The surface covered by the binder, an antibody Fv, was a largely helical face of a bacteriocin immunity protein from Companilactobacillus, with nonpolar, polar and charged side chains lying close together. All structures and binding effects described here were computed, and none was measured.

Target sequence: MNEVISSVNTLLGEFNSTFSDSAIEMEIKKKISKAYISINKLESTKEKYNEIPHALIPLDDFLMQAAVSKKYHFSPEQDRIIKEYKHAYSKSHSGSLGAVLNAAALFHP

Starting design: VH: QVQLVQSGAEVKKPGSSVKVSCKASGGTFRLSTISWVRQAPGQGLEWMGGIRIRNGTTNYAQKFQGRVTITADESTSTAYMELSSLRSEDTAVYYCAREFILRNAFNFWGQGTLVTVSS VL: DIVMTQSPDSLAVSLGERATINCKSSQSLFSDLNEQDLLAWYQQKPGQPPKLLIYWASFRDSGVPDRFSGSGSGTDFTLTISSLQAEDVAVYYCQQNVQLPSTFGQGTKVEIK

Folding the sequences together gives this model.
Amino acid sequence: MNEVISSVNTLLGEFNSTFSDSAIEMEIKKKISKAYISINKLESTKEKYNEIPHALIPLDDFLMQAAVSKKYHFSPEQDRIIKEYKHAYSKSHSGSLGAVLNAAALFHP
Amino acid sequence: QVQLVQSGAEVKKPGSSVKVSCKASGGTFRLSTISWVRQAPGQGLEWMGGIRIRNGTTNYAQKFQGRVTITADESTSTAYMELSSLRSEDTAVYYCAREFILRNAFNFWGQGTLVTVSS
Amino acid sequence: DIVMTQSPDSLAVSLGERATINCKSSQSLFSDLNEQDLLAWYQQKPGQPPKLLIYWASFRDSGVPDRFSGSGSGTDFTLTISSLQAEDVAVYYCQQNVQLPSTFGQGTKVEIK
Repeated sequence: MNEVISSVNTLLGEFNSTFSDSAIEMEIKKKISKAYISINKLESTKEKYNEIPHALIPLDDFLMQAAVSKKYHFSPEQDRIIKEYKHAYSKSHSGSLGAVLNAAALFHP
Repeated sequence: QVQLVQSGAEVKKPGSSVKVSCKASGGTFRLSTISWVRQAPGQGLEWMGGIRIRNGTTNYAQKFQGRVTITADESTSTAYMELSSLRSEDTAVYYCAREFILRNAFNFWGQGTLVTVSS
Repeated sequence: DIVMTQSPDSLAVSLGERATINCKSSQSLFSDLNEQDLLAWYQQKPGQPPKLLIYWASFRDSGVPDRFSGSGSGTDFTLTISSLQAEDVAVYYCQQNVQLPSTFGQGTKVEIK
């Protein structure tokens, strides 16, 4: 559990650092921060672990919407990070939100 | 995890320059912001400047503007800080530190490099 | 520049008792982007680099014991050590990172009484 939480936190931080200051990038950064807060405000390791899929839904929905509407073109580096954080928690949370979150990775060539 | 290893202590004469290195291992260097913080003997911490590795953007504290240059080499995962026109009051331990932008704090620090400026 | 002022400059506390350190900033540290106060606390032992304890005023860094807690908002912040241990003897610094140049408080030395 601690390894998954650490991986997700590191990857959210790295993802955040790939964005600049355009209006859509600032919105993405704000959603990254909200996801991070939702996980890390909780006290116990078990609570943080269980929160990960739920905390990421608003971020992943926004990323999917931005990609589908062509409002933002994610770089290969950004696509890699998205794929990695989804893999980190979907592997350990098998059967939870994995189908919805894994579909988001398919929008990036 | 992330480690920052700095170059060794230096003794310098007034008017000369010093260049301190900070080699990073672990983590993703290109996605880092590296800051330089100094501490004179018995004194507090003073931010000098930093570099965002991904795009090479530097920022310097006004006090050091014109005397400090911060650079990075992605191929060696190494950041550098050069301080010119040294004076005795520049005697300090010089730290490099890594910031994750999301946390807005310095979560990894080098071991420090003592620079002594004396005649 | 944002001036960071700590109080007290030094503090002597008996083992197992509570230590309280205050930090005041000359301007608000709140970030609309992060929706947090960008205030950090560091511990520094002699001959060692600083170690991050608290970020965003109240979030503990990984591996930091539960006896360390941060509180406050805006311009007034507090670091609390709920039950002082021998290994907590150190100098403690607050730092703002809401605007450049990033600035530190002058430090508070904590000793065993």

Residues were numbered sequentially along each chain, without an antibody numbering scheme. Binder residues are marked HC (heavy chain) or LC (light chain), and unmarked residues belong to the target. Each design was made from and compared with the baseline, the best design up to that point.

When introduced into the starting binder, HC L102Q with LC L33Q/F59L was predicted to impair binding severely. HC Leu102, in CDR-H3, had packed against Leu12, Gly13, Ile32, Ser33 and Tyr36. Glutamine retained Tyr36 and hydrogen-bonded to Asn16 and Ser33, but gave up the remaining packing. LC Gln33 packed on Met26 and bonded to its backbone, losing the leucine's contacts with Lys29 and Lys30, while LC Leu59 added Ile37 and Lys41 to the existing Asn40 contact. The new hydrogen bonds probably compensated poorly for lost nonpolar packing, although no substitution was isolated.

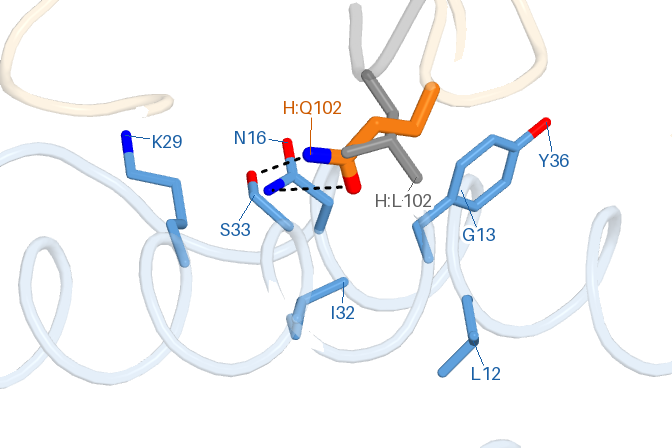
HC L102Q near Leu12, Ile32, Ser33 and Tyr36, with the old side chain in gray, the new one in orange and target residues in blue. Here and below, any dashes link polar atoms that lie close in one sampled model; only those that persist from model to model count as bonds in the text.

For LC D32Y, the predicted outcome was a loss of affinity. The CDR-L1 aspartate had only grazed Lys30, and tyrosine found no lasting contact. Removing a negative charge near that lysine may have been costly, but the contacts offered little explanation.

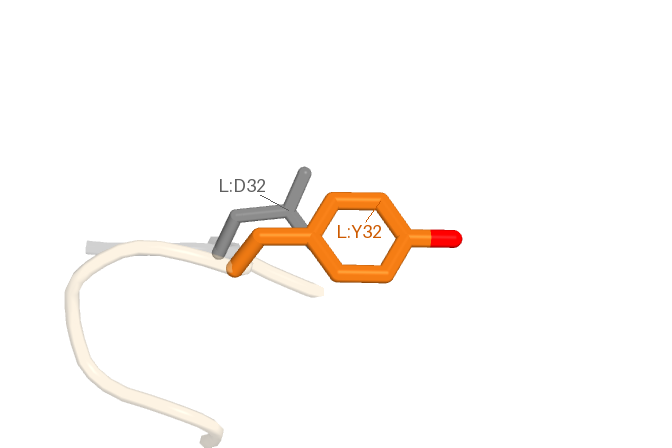
LC D32Y, with no target residue near enough to be shown.

The HC R30G and LC E35D/F59Y variant was the weaker binder in the model. Glycine removed the salt bridge between HC Arg30, in CDR-H1, and Glu77. LC Asp35 lacked the glutamate's marginal contacts with Lys30 and Lys34, and LC Tyr59 lay against Ile37 and Lys41 instead of Asn40. The hydrogen bonds from HC Thr28 to Glu14 and from HC Arg52 to the Ser17 backbone also disappeared, so several causes were possible.

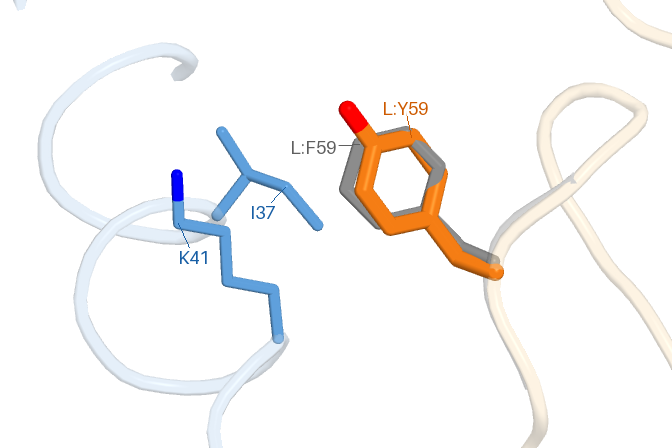
LC F59Y beside Ile37 and Lys41, with the old binder superposed on the new pose.

LC F59Y alone appeared to impair predicted binding. This CDR-L2 ring again left Asn40, now resting on Lys41, and the nearby LC Tyr55 lost both its hydrogen bond and its packing with Tyr36. The added hydroxyl may therefore have altered how the light chain sat on this helix.

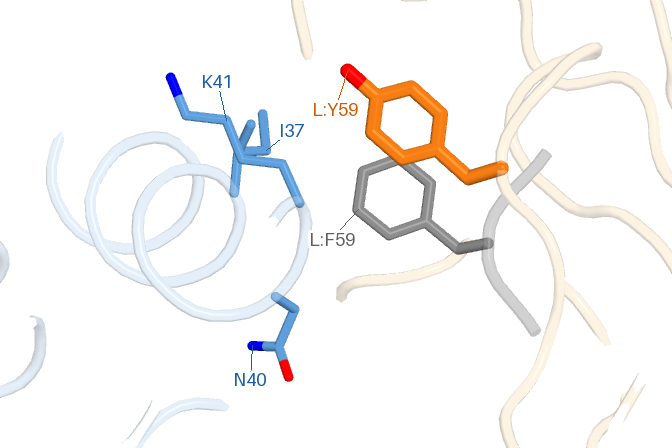
LC F59Y with Ile37, Asn40 and Lys41.

With HC T28F/R52N/R103K, computed binding came out about equal to the baseline. HC Phe28 replaced the hydrogen bond to Glu14 with packing on Thr10 and Glu14. HC Asn52 lost the bond to the Ser17 backbone, and HC Lys103 only brushed Tyr36, to which the arginine had been hydrogen-bonded. New packing, including that of HC Ile101 on Gly13 and Asn16, may have offset these losses.

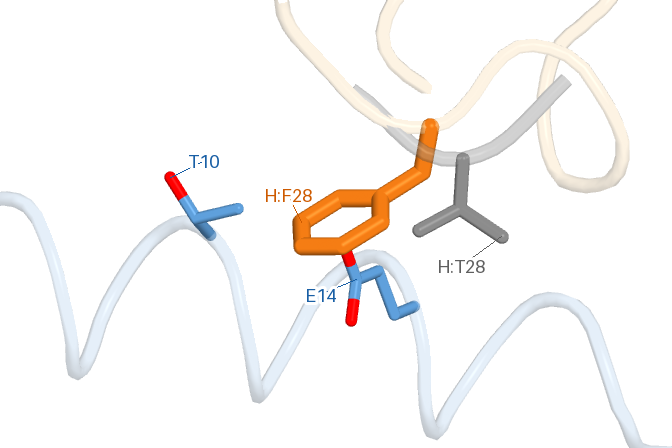
HC T28F with Thr10 and Glu14.

Introducing HC R30L was predicted to weaken binding greatly. Leucine could not reproduce the salt bridge to Glu77 and made no stable contact of its own, and HC Leu102 lost its packing on Ser33. The charge pair probably mattered, although its removal alone did not explain why this design fared worse than the combination containing HC Gly30.

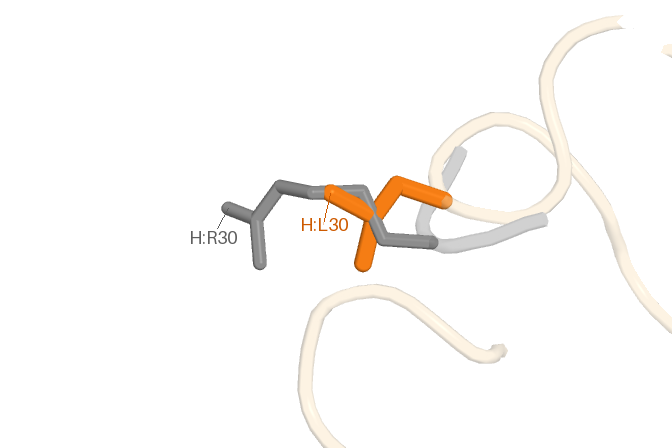
HC R30L, with the old binder superposed on the new pose and no target residue within drawing range.

For LC D32W, the calculation indicated a loss of affinity. Tryptophan, like aspartate, made only glancing contact with Lys30, although LC Glu35 gained packing on that lysine. As with tyrosine, a large ring found little to cover here, and the missing charge remained a possible cause.

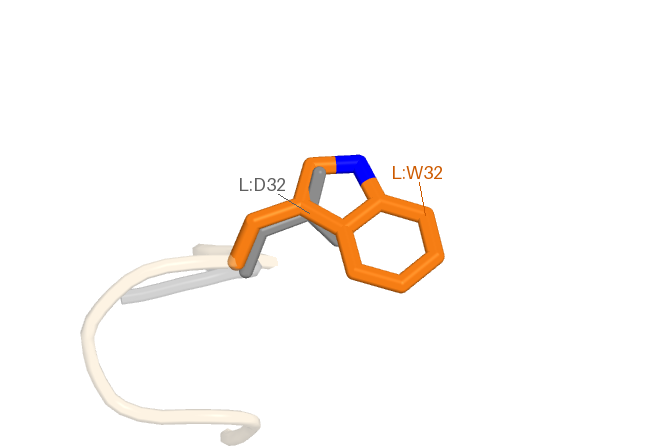
LC D32W, with no target residue close enough to appear.

The variant carrying HC R30K/R54F and LC F59H was modelled as weaker than the baseline. HC Lys30 kept the positive charge but did not engage Glu77, suggesting that arginine's reach or shape was needed. HC Phe54, in CDR-H2, still packed on Thr18 but replaced its own salt bridge to Glu77 with packing, leaving that glutamate without either partner. LC His59 lost Asn40, and the hydrogen bonds from HC Thr28 to Glu14 and LC Tyr55 to Tyr36 were also lost. These effects could not be separated.

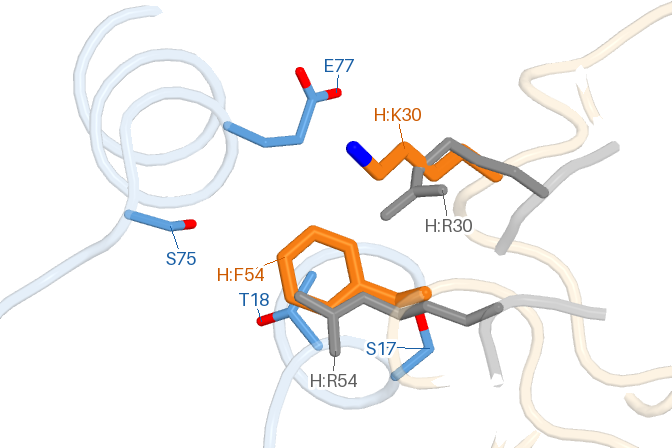
HC R54F and R30K with Ser17, Thr18, Ser75 and Glu77.

HC L102R appeared to impair predicted binding drastically. The complex could not be modelled reliably, so no new contacts could be assigned. The leucine had occupied a largely nonpolar patch formed by Leu12, Gly13, Ile32 and Tyr36, where a long, charged side chain would presumably be hard to bury. This agreed with the earlier design containing glutamine there.

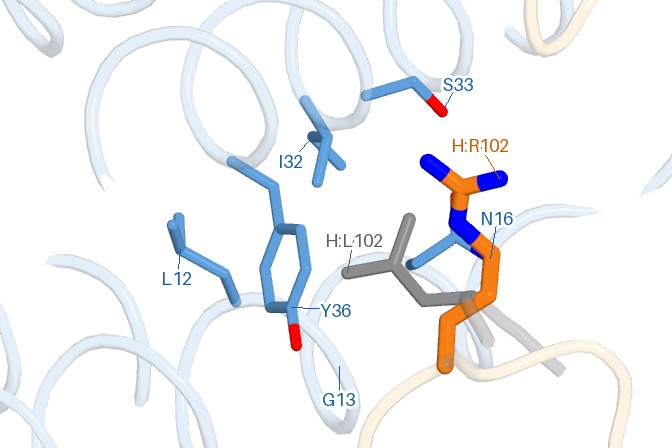
HC L102R superposed on the earlier pose, among Leu12, Gly13, Asn16, Ile32, Ser33 and Tyr36.

With HC R54I, predicted binding came out stronger, and this design became the baseline. Isoleucine kept the packing on Thr18 and gave up the salt bridge to Glu77. That bridge was apparently dispensable with HC Arg30 still present. A compact branched side chain may have suited the threonine's methyl group while reducing the crowding of positive charge among HC Arg30, Arg52 and Arg54.

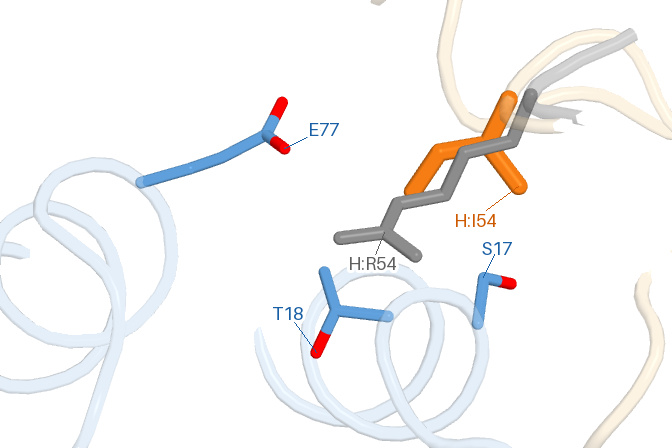
HC R54I with Ser17, Thr18 and Glu77.

Placed in this new baseline, LC Y55S was predicted to impair binding. The framework tyrosine had both packed on and hydrogen-bonded to Tyr36, whereas serine kept a hydroxyl but evidently lacked the reach to do either. The bond from LC Asn34 to Ser33 and the packing of HC Phe100 on Gly13 were lost too, suggesting that the ring helped to position both chains.

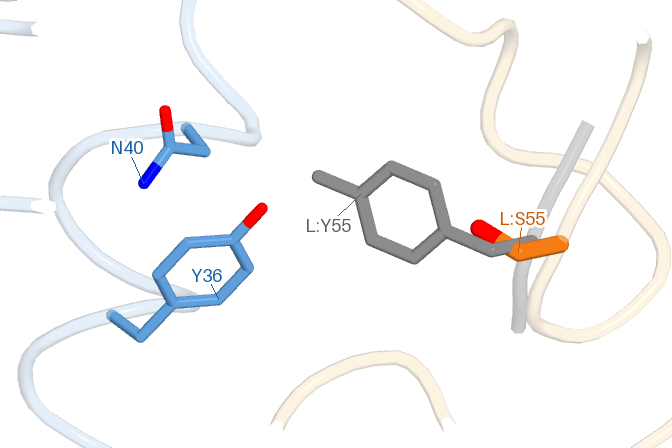
LC Y55S with Tyr36 and Asn40.

For HC R52L, the predicted outcome was a large loss of affinity. In this baseline the CDR-H2 arginine hydrogen-bonded to the backbones of Ser17 and Phe19, which a leucine side chain cannot do, and the variant yielded no dependable pose. Asparagine had been tolerated here alongside other substitutions, so the penalty may have reflected a nonpolar group facing polar backbone as well as the missing bonds.

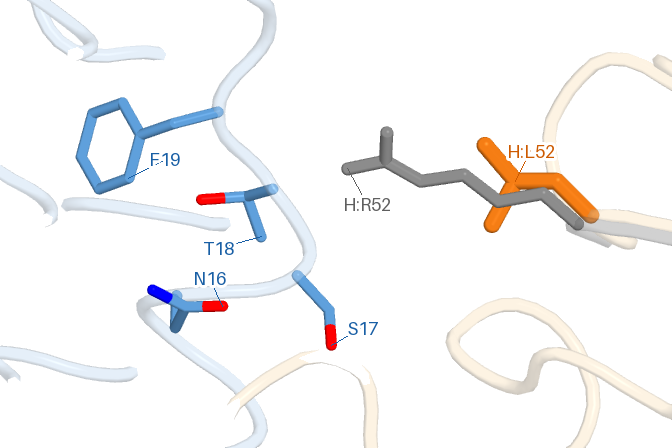
HC R52L superposed on the earlier pose, beside Asn16, Ser17, Thr18 and Phe19.

The HC I101E variant was predicted to be the stronger binder and was carried forward. The CDR-H3 isoleucine had been in only marginal contact with Asn16 and Ser17, while glutamate packed against Asn9. A polar side chain may have been better suited to this polar stretch of helix, but no salt bridge or hydrogen bond emerged to account for the gain.

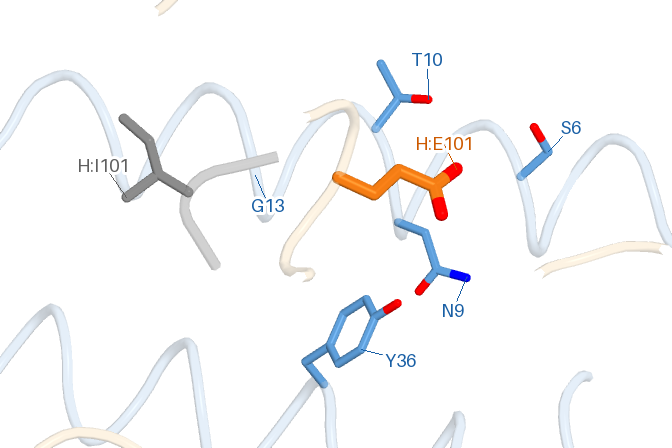
HC I101E near Ser6, Asn9, Thr10, Gly13 and Tyr36, with the old binder superposed on the new pose.

HC R103L/N104S with LC F59W appeared to improve predicted binding, and all three substitutions entered the baseline. HC Leu103 packed on Tyr36 in place of the arginine's hydrogen bond, and HC position 104 made no persistent contact as either asparagine or serine. LC Trp59 kept the phenylalanine's contacts in this baseline, Asn40 and Lys41, and extended to Ile37. Broader nonpolar coverage of this helix was a plausible cause, though no single substitution could be credited.

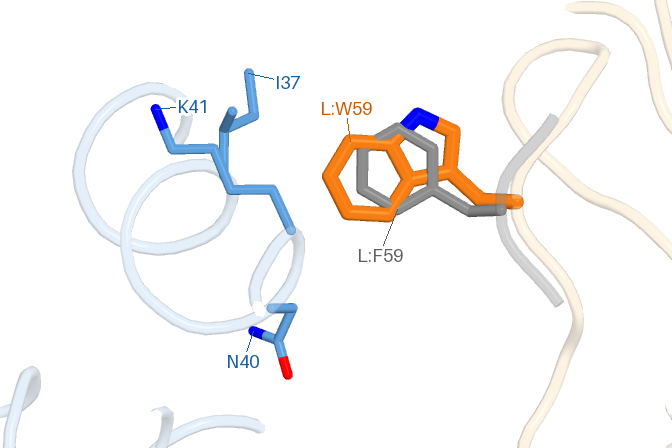
LC F59W with Ile37, Asn40 and Lys41.

With HC R52D/L103R and LC D32I, computed binding came out far weaker than the baseline. HC Asp52 lost the backbone bonds to Ser17 and Phe19, as expected if those require a long hydrogen-bond donor, and the backbone bond from HC Leu31 to Ser17 vanished as well. HC Arg103 regained its bond to Tyr36, while LC Ile32 remained on the fringe of Lys30. HC position 52 was a likely contributor, but its share was not isolated.

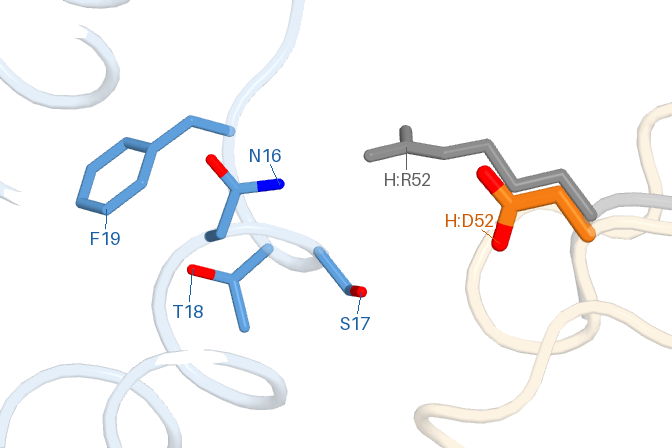
HC R52D with Asn16, Ser17, Thr18 and Phe19.

When introduced into the same baseline, LC L33I had essentially no predicted effect on binding and was not retained. The CDR-L1 isoleucine still packed on Met26 and Lys29 but no longer on Lys30, and HC Arg52 came close to the like-charged Lys29. Either aliphatic isomer seemed adequate for this patch.

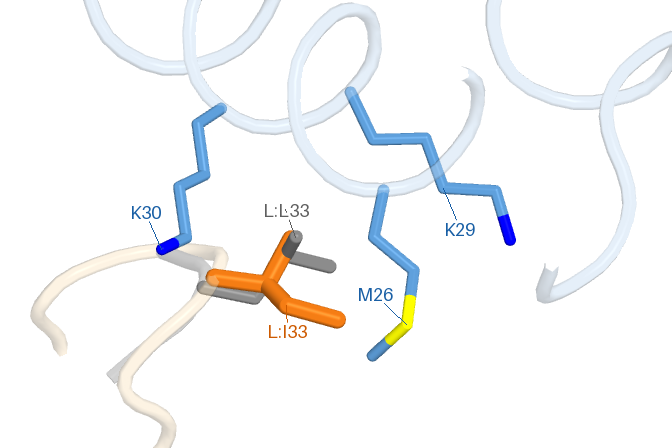
LC L33I with Met26, Lys29 and Lys30.

The best design overall carried HC R54I/I101E/R103L/N104S and LC F59W. Its interface was modelled with confidence, and it was predicted to bind far more strongly than the starting design.

Final design: VH: QVQLVQSGAEVKKPGSSVKVSCKASGGTFRLSTISWVRQAPGQGLEWMGGIRIINGTTNYAQKFQGRVTITADESTSTAYMELSSLRSEDTAVYYCAREFELLSAFNFWGQGTLVTVSS VL: DIVMTQSPDSLAVSLGERATINCKSSQSLFSDLNEQDLLAWYQQKPGQPPKLLIYWASWRDSGVPDRFSGSGSGTDFTLTISSLQAEDVAVYYCQQNVQLPSTFGQGTKVEIK

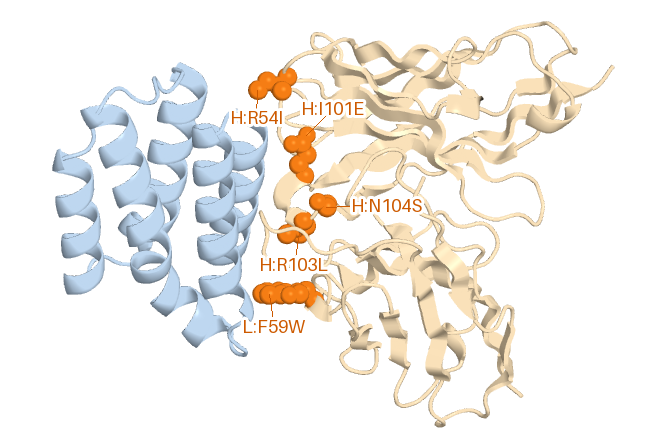
The whole final complex, with the target in pale blue, the binder in pale orange and side chains differing from the start as orange spheres.

Taken together, the predictions favored a nonpolar center with specific polar contacts around it. Leucine at HC 102 covered the patch between Leu12, Ile32 and Tyr36, tyrosine at LC 55 held Tyr36, and leucine or isoleucine at LC 33 covered Met26 and Lys29. Arginine was preferred at HC 30 for Glu77 and at HC 52 for the Ser17 and Phe19 backbone. Isoleucine at HC 54, against Thr18, and glutamate at HC 101 each improved predicted binding alone, whereas leucine at HC 103 and tryptophan at LC 59 were supported only together with serine at HC 104. The predictions argued against polar or charged residues at HC 102, leucine or an acidic residue at HC 52, removal of HC Arg30, serine at LC 55, tyrosine at LC 59 and aromatic replacements for LC Asp32.